# Mutations in a minibinder against a DjlA domain protein

The target was the co-chaperone DjlA N-terminal domain-containing protein from Sedimentibacter.

Target sequence: MHKEEKNNYLQAIMFIVSCDGVISGEEITALKNIAGHMGITMDKVNMLTEEVAEGKALKNILSRIKNRQTKLQLIYDLVSICHADGEYSEIERKSMERVTKLLKVEAEKLVEIEGIVNEHIEFNKKTKQVLEVSNEA

Starting binder sequence: SSEEKHLEVDRMMIELMRGAKMLRINTAAALERGEDPEEVGRRAAEIQKGLDAYEKQVEAAMKKLDEEEAAAQ

Here is the predicted structure of the unmutated complex.
Amino acid sequence: MHKEEKNNYLQAIMFIVSCDGVISGEEITALKNIAGHMGITMDKVNMLTEEVAEGKALKNILSRIKNRQTKLQLIYDLVSICHADGEYSEIERKSMERVTKLLKVEAEKLVEIEGIVNEHIEFNKKTKQVLEVSNEA
Amino acid sequence: SSEEKHLEVDRMMIELMRGAKMLRINTAAALERGEDPEEVGRRAAEIQKGLDAYEKQVEAAMKKLDEEEAAAQ
């Protein structure tokens, strides 16, 4: 991944995380780990966060990401983050449609990615049900 | 400008997502504290109506921006 793509990839995650309004400690840790793995210093993370807070347009954040596999991975990460509190609302889905359009990725691929994330979540729910992992009603 | 319109739509999207999330969180917290479920439900319904109306405004703004950019090519 090109260095500028790494910065914009991280900023797209920051944008969606701030839109969600609630960041778990796990999400913050994951964001810091992603930045570290990409070789991005904490000073740079802070600067990128300020650019988003000061109103860097989502179109401008996403326009520097050119590689298709990188775009698809980003969409997957963002959909997964939107599910973090256990719910993927129509509001969040419409936001992801906008992101996908700005990345110039076809809408059908977003549907596929949403399907994979949903299947993962449903698998976990079925596993808990079969194992009877819950408090007594 | 086009950038200004994009920034406006971005901010509308942020407000909408934050509103929906905070409604879910605050409703769950109120029920966990033992507040009256009927009163909690009435408050949540009023906020949800506002979010639904705002969501329609955001969707219209996104569509208008897309149409204007397509026409300006």
């Amino acid at each position: 991944m090109h260095k500028e793509e790494k910065n914009n990839y991280l900023q797209a995650i920051m944008f969606i995380v701030s839109c969600d309004g609630v960041i778990s400690g796990e999400e913050i840790t994951a964001l810091k780990n992603i930045a570290g793995h990409m070789g991005i210093t904490m000073d740079k993370v802070n600067m990128l966060t300020e650019e988003v807070a000061e109103g860097k347009a989502l179109k401008n954040i996403l326009s520097r990401i050119k590689n298709r596999q990188t775009k698809l991975q980003l969409i997957y990460d963002l959909v997964s983050i939107c599910h973090a509190d256990g719910e993927y609302s129509e509001i969040e889905r419409k936001s992801m449609e906008r992101v996908t359009k700005l990345l110039k990725v076809e809408a059908e691929k977003l549907v596929e990615i949403e399907g994979i994330v949903n299947e993962h979540i449903e698998f976990n729910k079925k596993t808990k049900q079969v194992l009877e992992v819950s408090n007594e009603a | 400008s086009s950038e200004e319109k994009h920034l406006e739509v971005d901010r509308m999207m942020i407000e909408l997502m934050r509103g929906a999330k905070m409604l879910r969180i605050n409703t769950a917290a109120a029920l966990e504290r033992g507040e009256d479920p009927e009163e909690v439900g009435r408050r949540a319904a009023e906020i949800q109506k506002g979010l639904d109306a705002y969501e329609k405004q955001v969707e219209a703004a996104m569509k208008k921006l897309d149409e204007e950019e397509a026409a300006a090519q």

Every structure and outcome described here was predicted by computation, and none was measured in an experiment.

## R18P

R18P, in the binder's first helix, was predicted to weaken binding. Arg18 had rested against target Cys19 and shared a backbone hydrogen bond with it, whereas the mutant could not be placed reliably. Proline lacks an amide hydrogen and probably distorted the helix.

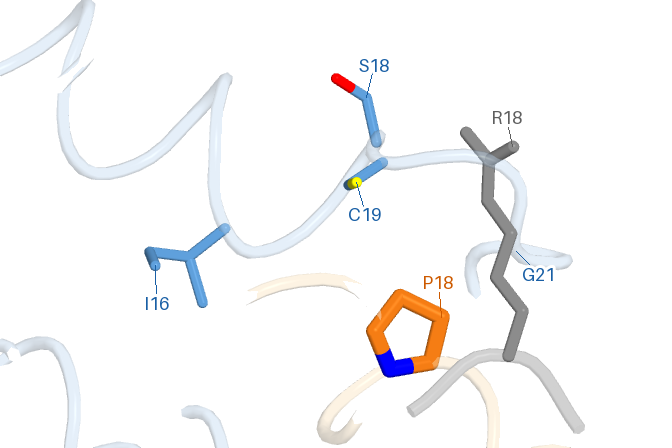
R18P is shown with the old side chain in gray, the new one in orange, and target Ile16, Ser18, Cys19 and Gly21 in blue. These views use one predicted model apiece and draw its polar contacts as dashes; only those that persist from model to model count as bonds in the text.

## L65Y

The calculation disfavored L65Y, in the second helix. Leu65 had only grazed target Arg98, yet the mutant's placement was uncertain. So marginal a contact did not explain the loss, although the larger ring may have disturbed the binder's own packing.

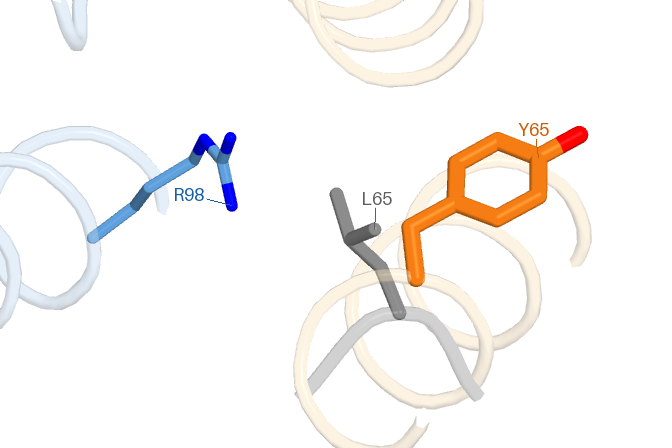
L65Y is shown beside target Arg98.

## H6F

Predicted affinity fell with H6F, early in the first helix. His6 had lain against target Lys59 and hydrogen-bonded to target Arg98. Phenylalanine offers a ring without the nitrogens needed for that bond, which may be why no dependable complex emerged.

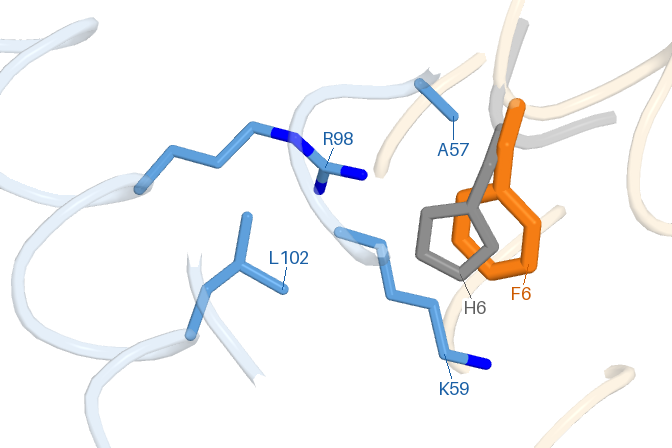
H6F is shown with target Ala57, Lys59, Arg98 and Leu102.

## M17A

M17A was computed to be unfavorable. From the middle of the first helix, Met17 had reached target Cys19, Ile91 and Ser95. Alanine was probably too short to cover this surface, and the mutant had no well-defined binding mode.

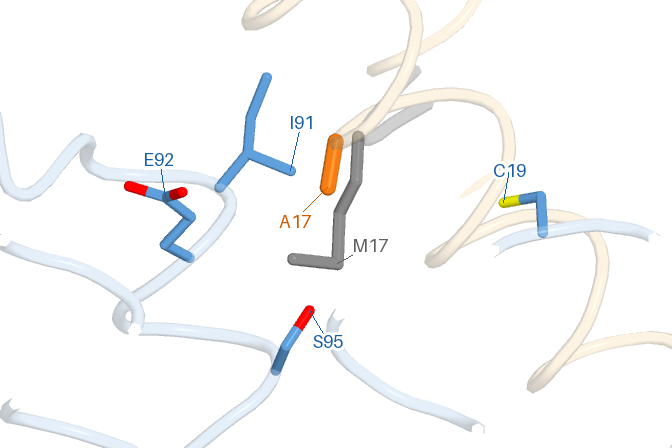
M17A is shown with target Cys19, Ile91, Glu92 and Ser95.

## D10S

Predicted binding was weaker with D10S. On the first helix, Asp10 had touched the target's Phe15, hydrogen-bonded to its Leu58 backbone and formed a salt bridge with its Arg98. Short, neutral serine presumably could not fill all these roles, and the mutant was not docked with confidence.

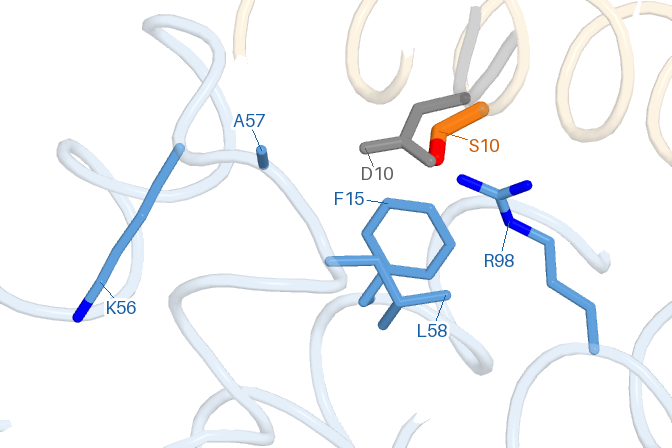
D10S is overlaid on the incumbent's pose, with target Phe15, Leu58 and Arg98.

## R24V

R24V, late in the first helix, lowered predicted affinity. Arg24 had formed salt bridges with target Asp85 and Glu92. The mutant's position was uncertain, plausibly because valine offered this acidic patch neither charge nor reach.

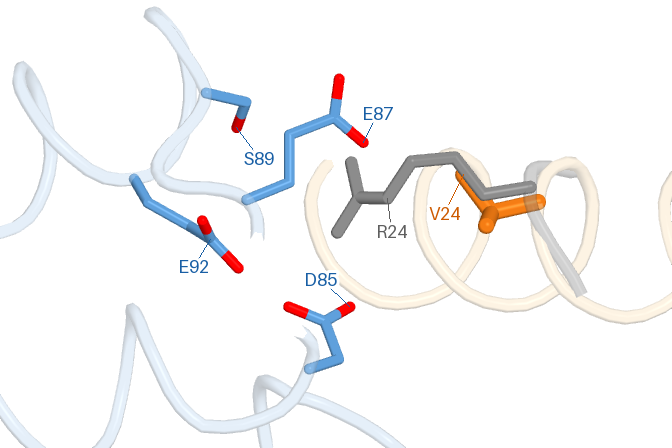
R24V is overlaid on the incumbent's pose, with target Asp85, Glu87, Ser89 and Glu92.

## A20Q

A20Q left predicted binding about the same. Ala20, on the first helix, had scarcely reached target Ile91, whereas glutamine lay against it. The fuller contact brought no evident advantage, and alanine was retained.

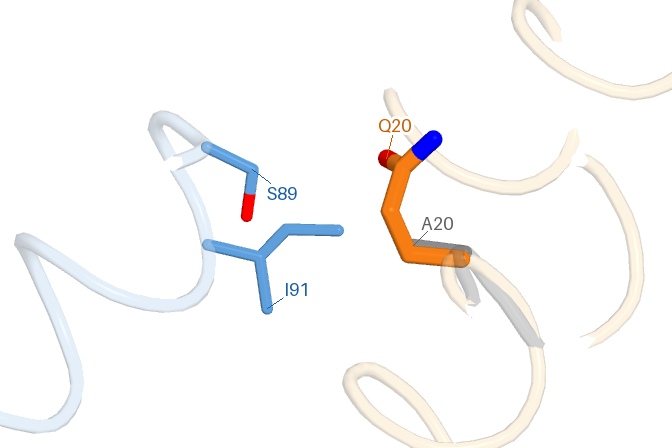
A20Q is shown with target Ser89 and Ile91.

## E59D

The calculation was indifferent to E59D, in the second helix. Aspartate kept the salt bridge to target Lys94 but lost glutamate's packing against it, suggesting that side-chain length mattered little while the charges stayed paired. The starting design remained the incumbent.

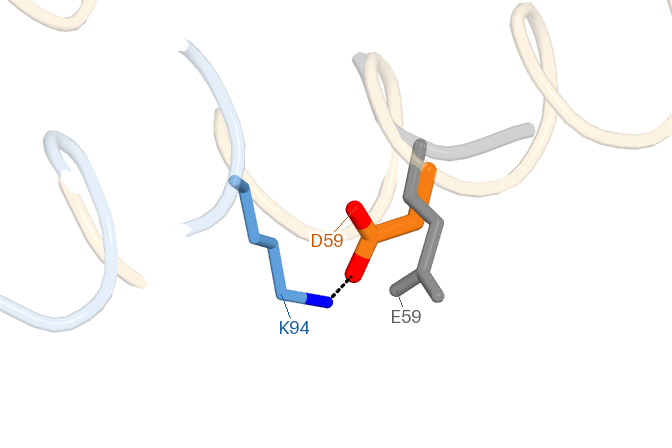
E59D is shown beside target Lys94.

## I25R

I25R was predicted to strengthen binding, and this mutant became the incumbent. Ile25, late in the first helix, had made no consistent contact, but arginine formed a salt bridge with Asp20 in a target loop. Elsewhere, binder Ala20 settled against target Ile91, and binder Asp10 lost its salt bridge to target Arg98. The gain probably came from bringing a long, positive side chain within reach of the acidic loop.

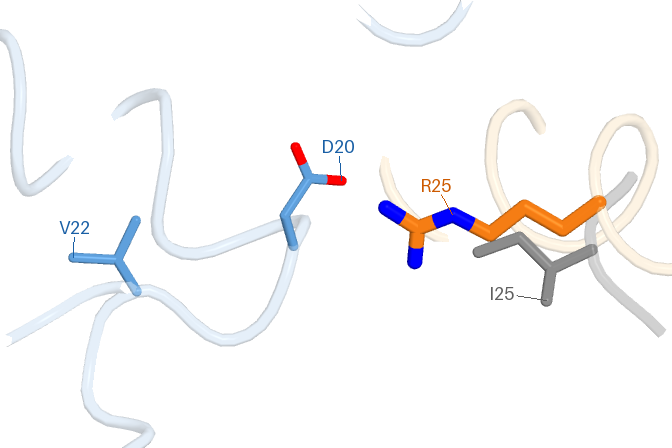
I25R is shown with target Asp20 and Val22.

## E3R

Added to the I25R incumbent, E3R made little difference to predicted affinity and was not kept. Glu3, near the binder's amino terminus, had brushed target Asn60. Arginine hydrogen-bonded to the backbone of target Gly55, and binder Met17 gained contact with target Ile16, without any net benefit.

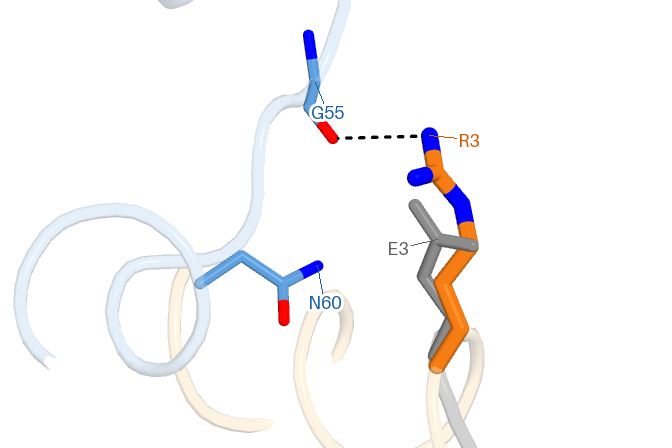
E3R is shown with target Gly55 and Asn60.

## L65Q

Predicted affinity fell sharply with L65Q. Leucine's faint contact with target Arg98 again failed to explain why the mutant could not be placed reliably. Since both tyrosine and glutamine were disfavored, an aliphatic side chain here may have supported the packing of the binder's helices.

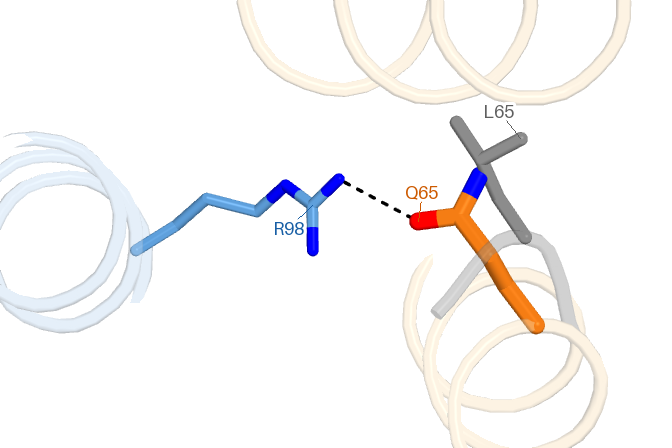
L65Q is shown beside target Arg98.

## D10L

D10L was strongly disfavored by the calculation. In this incumbent, Asp10 had contacted target Phe15 and Leu58 and hydrogen-bonded to the latter's backbone, while the mutant gave no trustworthy complex. The salt bridge to target Arg98 was already absent, so the result pointed to the hydrogen bond, which a leucine side chain cannot accept.

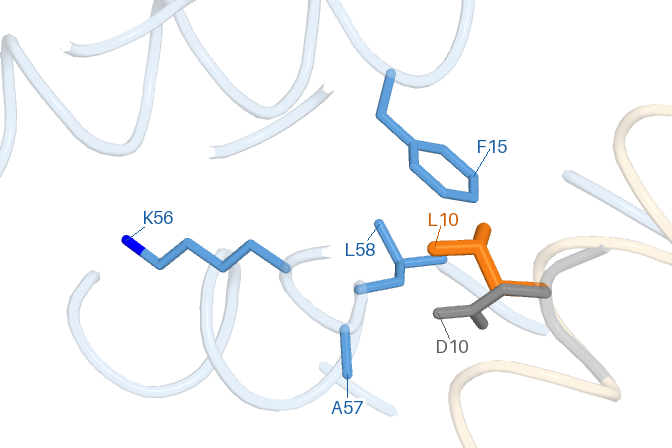
D10L is overlaid on the incumbent's pose, with target Phe15, Lys56, Ala57 and Leu58.

## I14R

Predicted affinity rose with I14R, which joined I25R in the incumbent. On the first helix, Ile14 had made nonpolar contact with target Phe15 and Cys19. Arginine still lay against Phe15 and added hydrogen bonds to the backbone of target Phe15 and Ser18. Binder Asp10 also regained its salt bridge to target Arg98, and binder Lys21 came to rest against target Asp85. Arginine probably suited the site because its aliphatic stem could cover the ring while its tip reached backbone carbonyls.

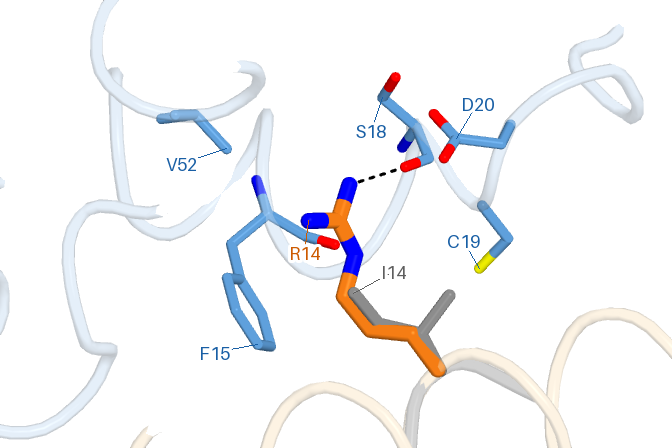
I14R is shown with target Phe15, Ser18, Cys19, Asp20 and Val52.

## D10L on the I14R/I25R background

In the new incumbent, D10L was again computed to be highly unfavorable. Asp10 had held its contacts with target Phe15 and Leu58, including the backbone hydrogen bond, along with the restored bridge to target Arg98. The mutant's placement was unreliable, so binder Arg14 apparently could not compensate for the missing carboxylate.

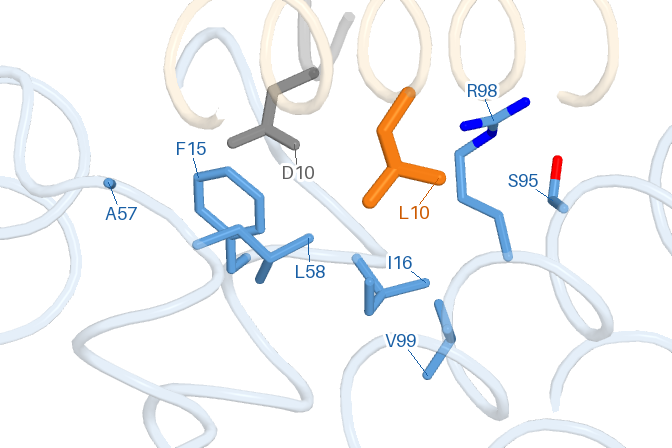
D10L is shown with target Phe15, Ala57, Leu58 and Arg98.

## E55D

E55D, in the second helix, was computed to be roughly neutral and was not adopted. Glu55 had sat near the like charge of target Glu90, whereas aspartate met target Lys94 in a salt bridge. Binder Arg18 gained contact with target Asp20, but binder Asp10 lost its bridge to target Arg98, so the changes may have cancelled.

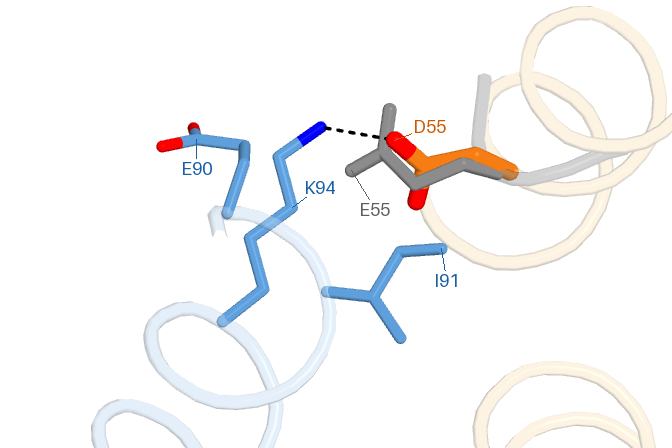
E55D is shown with target Glu90, Ile91 and Lys94.

## D66K

Predicted binding was far weaker with D66K. Asp66, late in the second helix, had lain against target Lys101, and the mutation put positive charges side by side. Repulsion was the likely cause. Binder Lys21 also lost its packing against target Asp85, and a new salt bridge from binder Arg18 to target Asp20 did not make up the deficit.

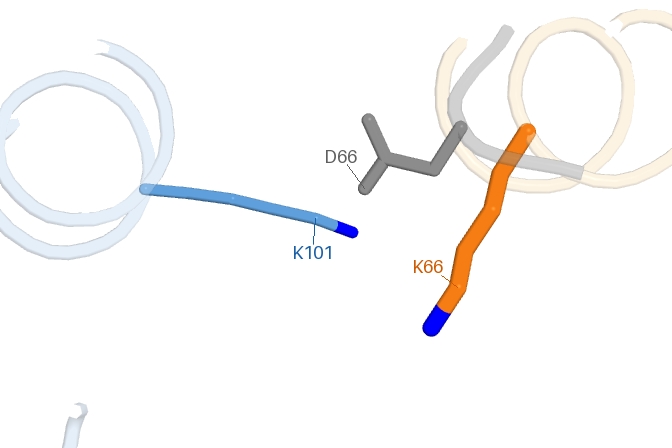
D66K is shown beside target Lys101.

## L16G

The calculation favored L16G, in the first helix, and it was carried forward with I14R/I25R. Leu16 had leaned on target Ile91, which glycine hardly reached. However, binder Met17 gained packing against target Ile91 and Glu92, and binder Arg18 against target Asp20, while binder Asp10 lost its packing against target Leu58. Glycine usually destabilizes a helix, but removing bulk here may have let the neighboring side chains fit more closely.

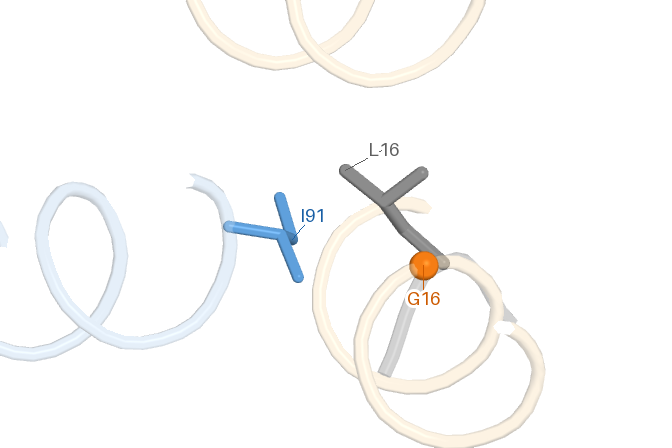
L16G is shown beside target Ile91.

## M62Q

M62Q was predicted to weaken binding. Glutamine preserved methionine's contact with target Arg98 and even added a hydrogen bond to it. Along the same second helix, however, Glu59 lost its packing against target Lys94, as did Asp66 against target Lys101. The polar replacement may have shifted how this helix sat.

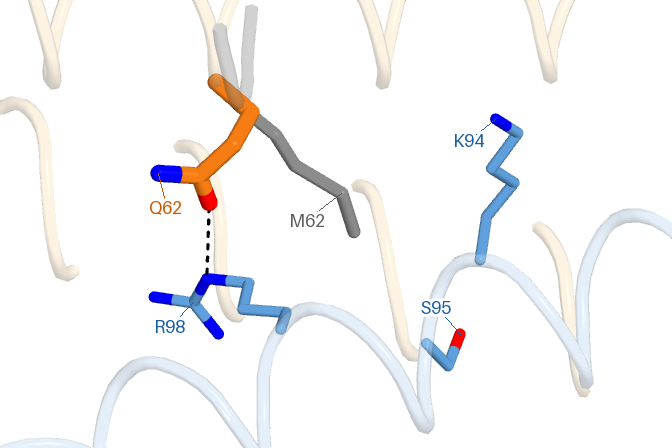
M62Q is shown with target Lys94, Ser95 and Arg98.

## K21R

Predicted affinity was essentially unchanged by K21R, and the incumbent stood. Lys21, on the first helix, had by now exchanged its original partners, target Asp20 and Asp85, for a salt bridge with target Glu27. Arginine kept that bridge, lay against Glu27, paired with target Glu92 and hydrogen-bonded to the backbone of target Ile16. The positive charge common to both residues may have been sufficient.

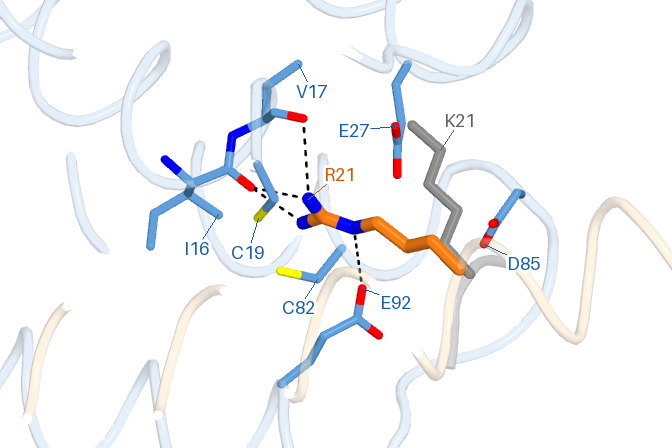
K21R is shown with target Ile16, Glu27, Asp85 and Glu92.

## I14R/L16G/I25R

The best design in the series carried I14R/L16G/I25R. Its predicted binding was far stronger than that of the starting design, and its interface was modelled with confidence.

Final binder sequence: SSEEKHLEVDRMMREGMRGAKMLRRNTAAALERGEDPEEVGRRAAEIQKGLDAYEKQVEAAMKKLDEEEAAAQ

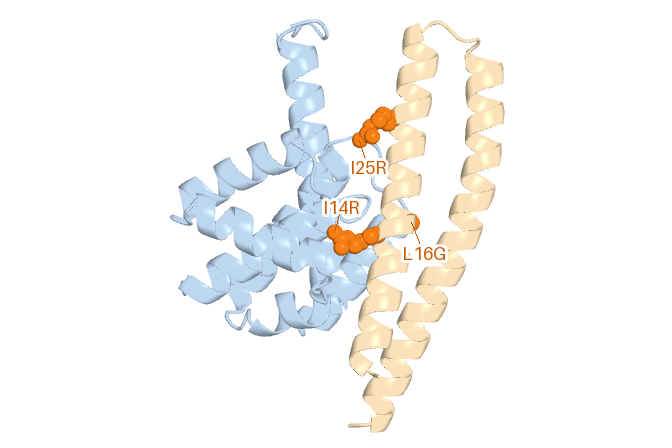
The whole final complex is shown with the target in pale blue, the binder in pale orange and the I14R/L16G/I25R positions as orange spheres.

## What the predictions favored

On the binder's first helix, the predictions favored histidine at position 6 and especially aspartate at 10, both engaging target Arg98, with the aspartate also bonding to the backbone of target Leu58. Arginine was preferred to isoleucine at 14, where it combined packing against target Phe15 with hydrogen bonds. Near target Ile91, the preferred pairing was methionine at 17 and glycine at 16. Binder Leu7, Val9 and Met13 also lined the interface but were never varied.

Positive side chains at binder positions 21, 24 and 25 suited the acidic region around target Asp20, Glu27, Asp85 and Glu92. The salt bridge from binder Arg25 was no longer among the final contacts, however, so its lasting role was uncertain.

On the second helix, the predictions favored methionine at 62 against target Arg98, leucine at 65 and aspartate at 66 opposite target Lys101, while either acidic residue served at 55 and 59. They argued against proline at 18, trimming binder Met17, removing the polar groups at 6, 10 or 24, and placing a positive charge at 66. Extra contacts alone were a poor guide, since those added at binder positions 3, 20 and 21 left predicted binding about the same.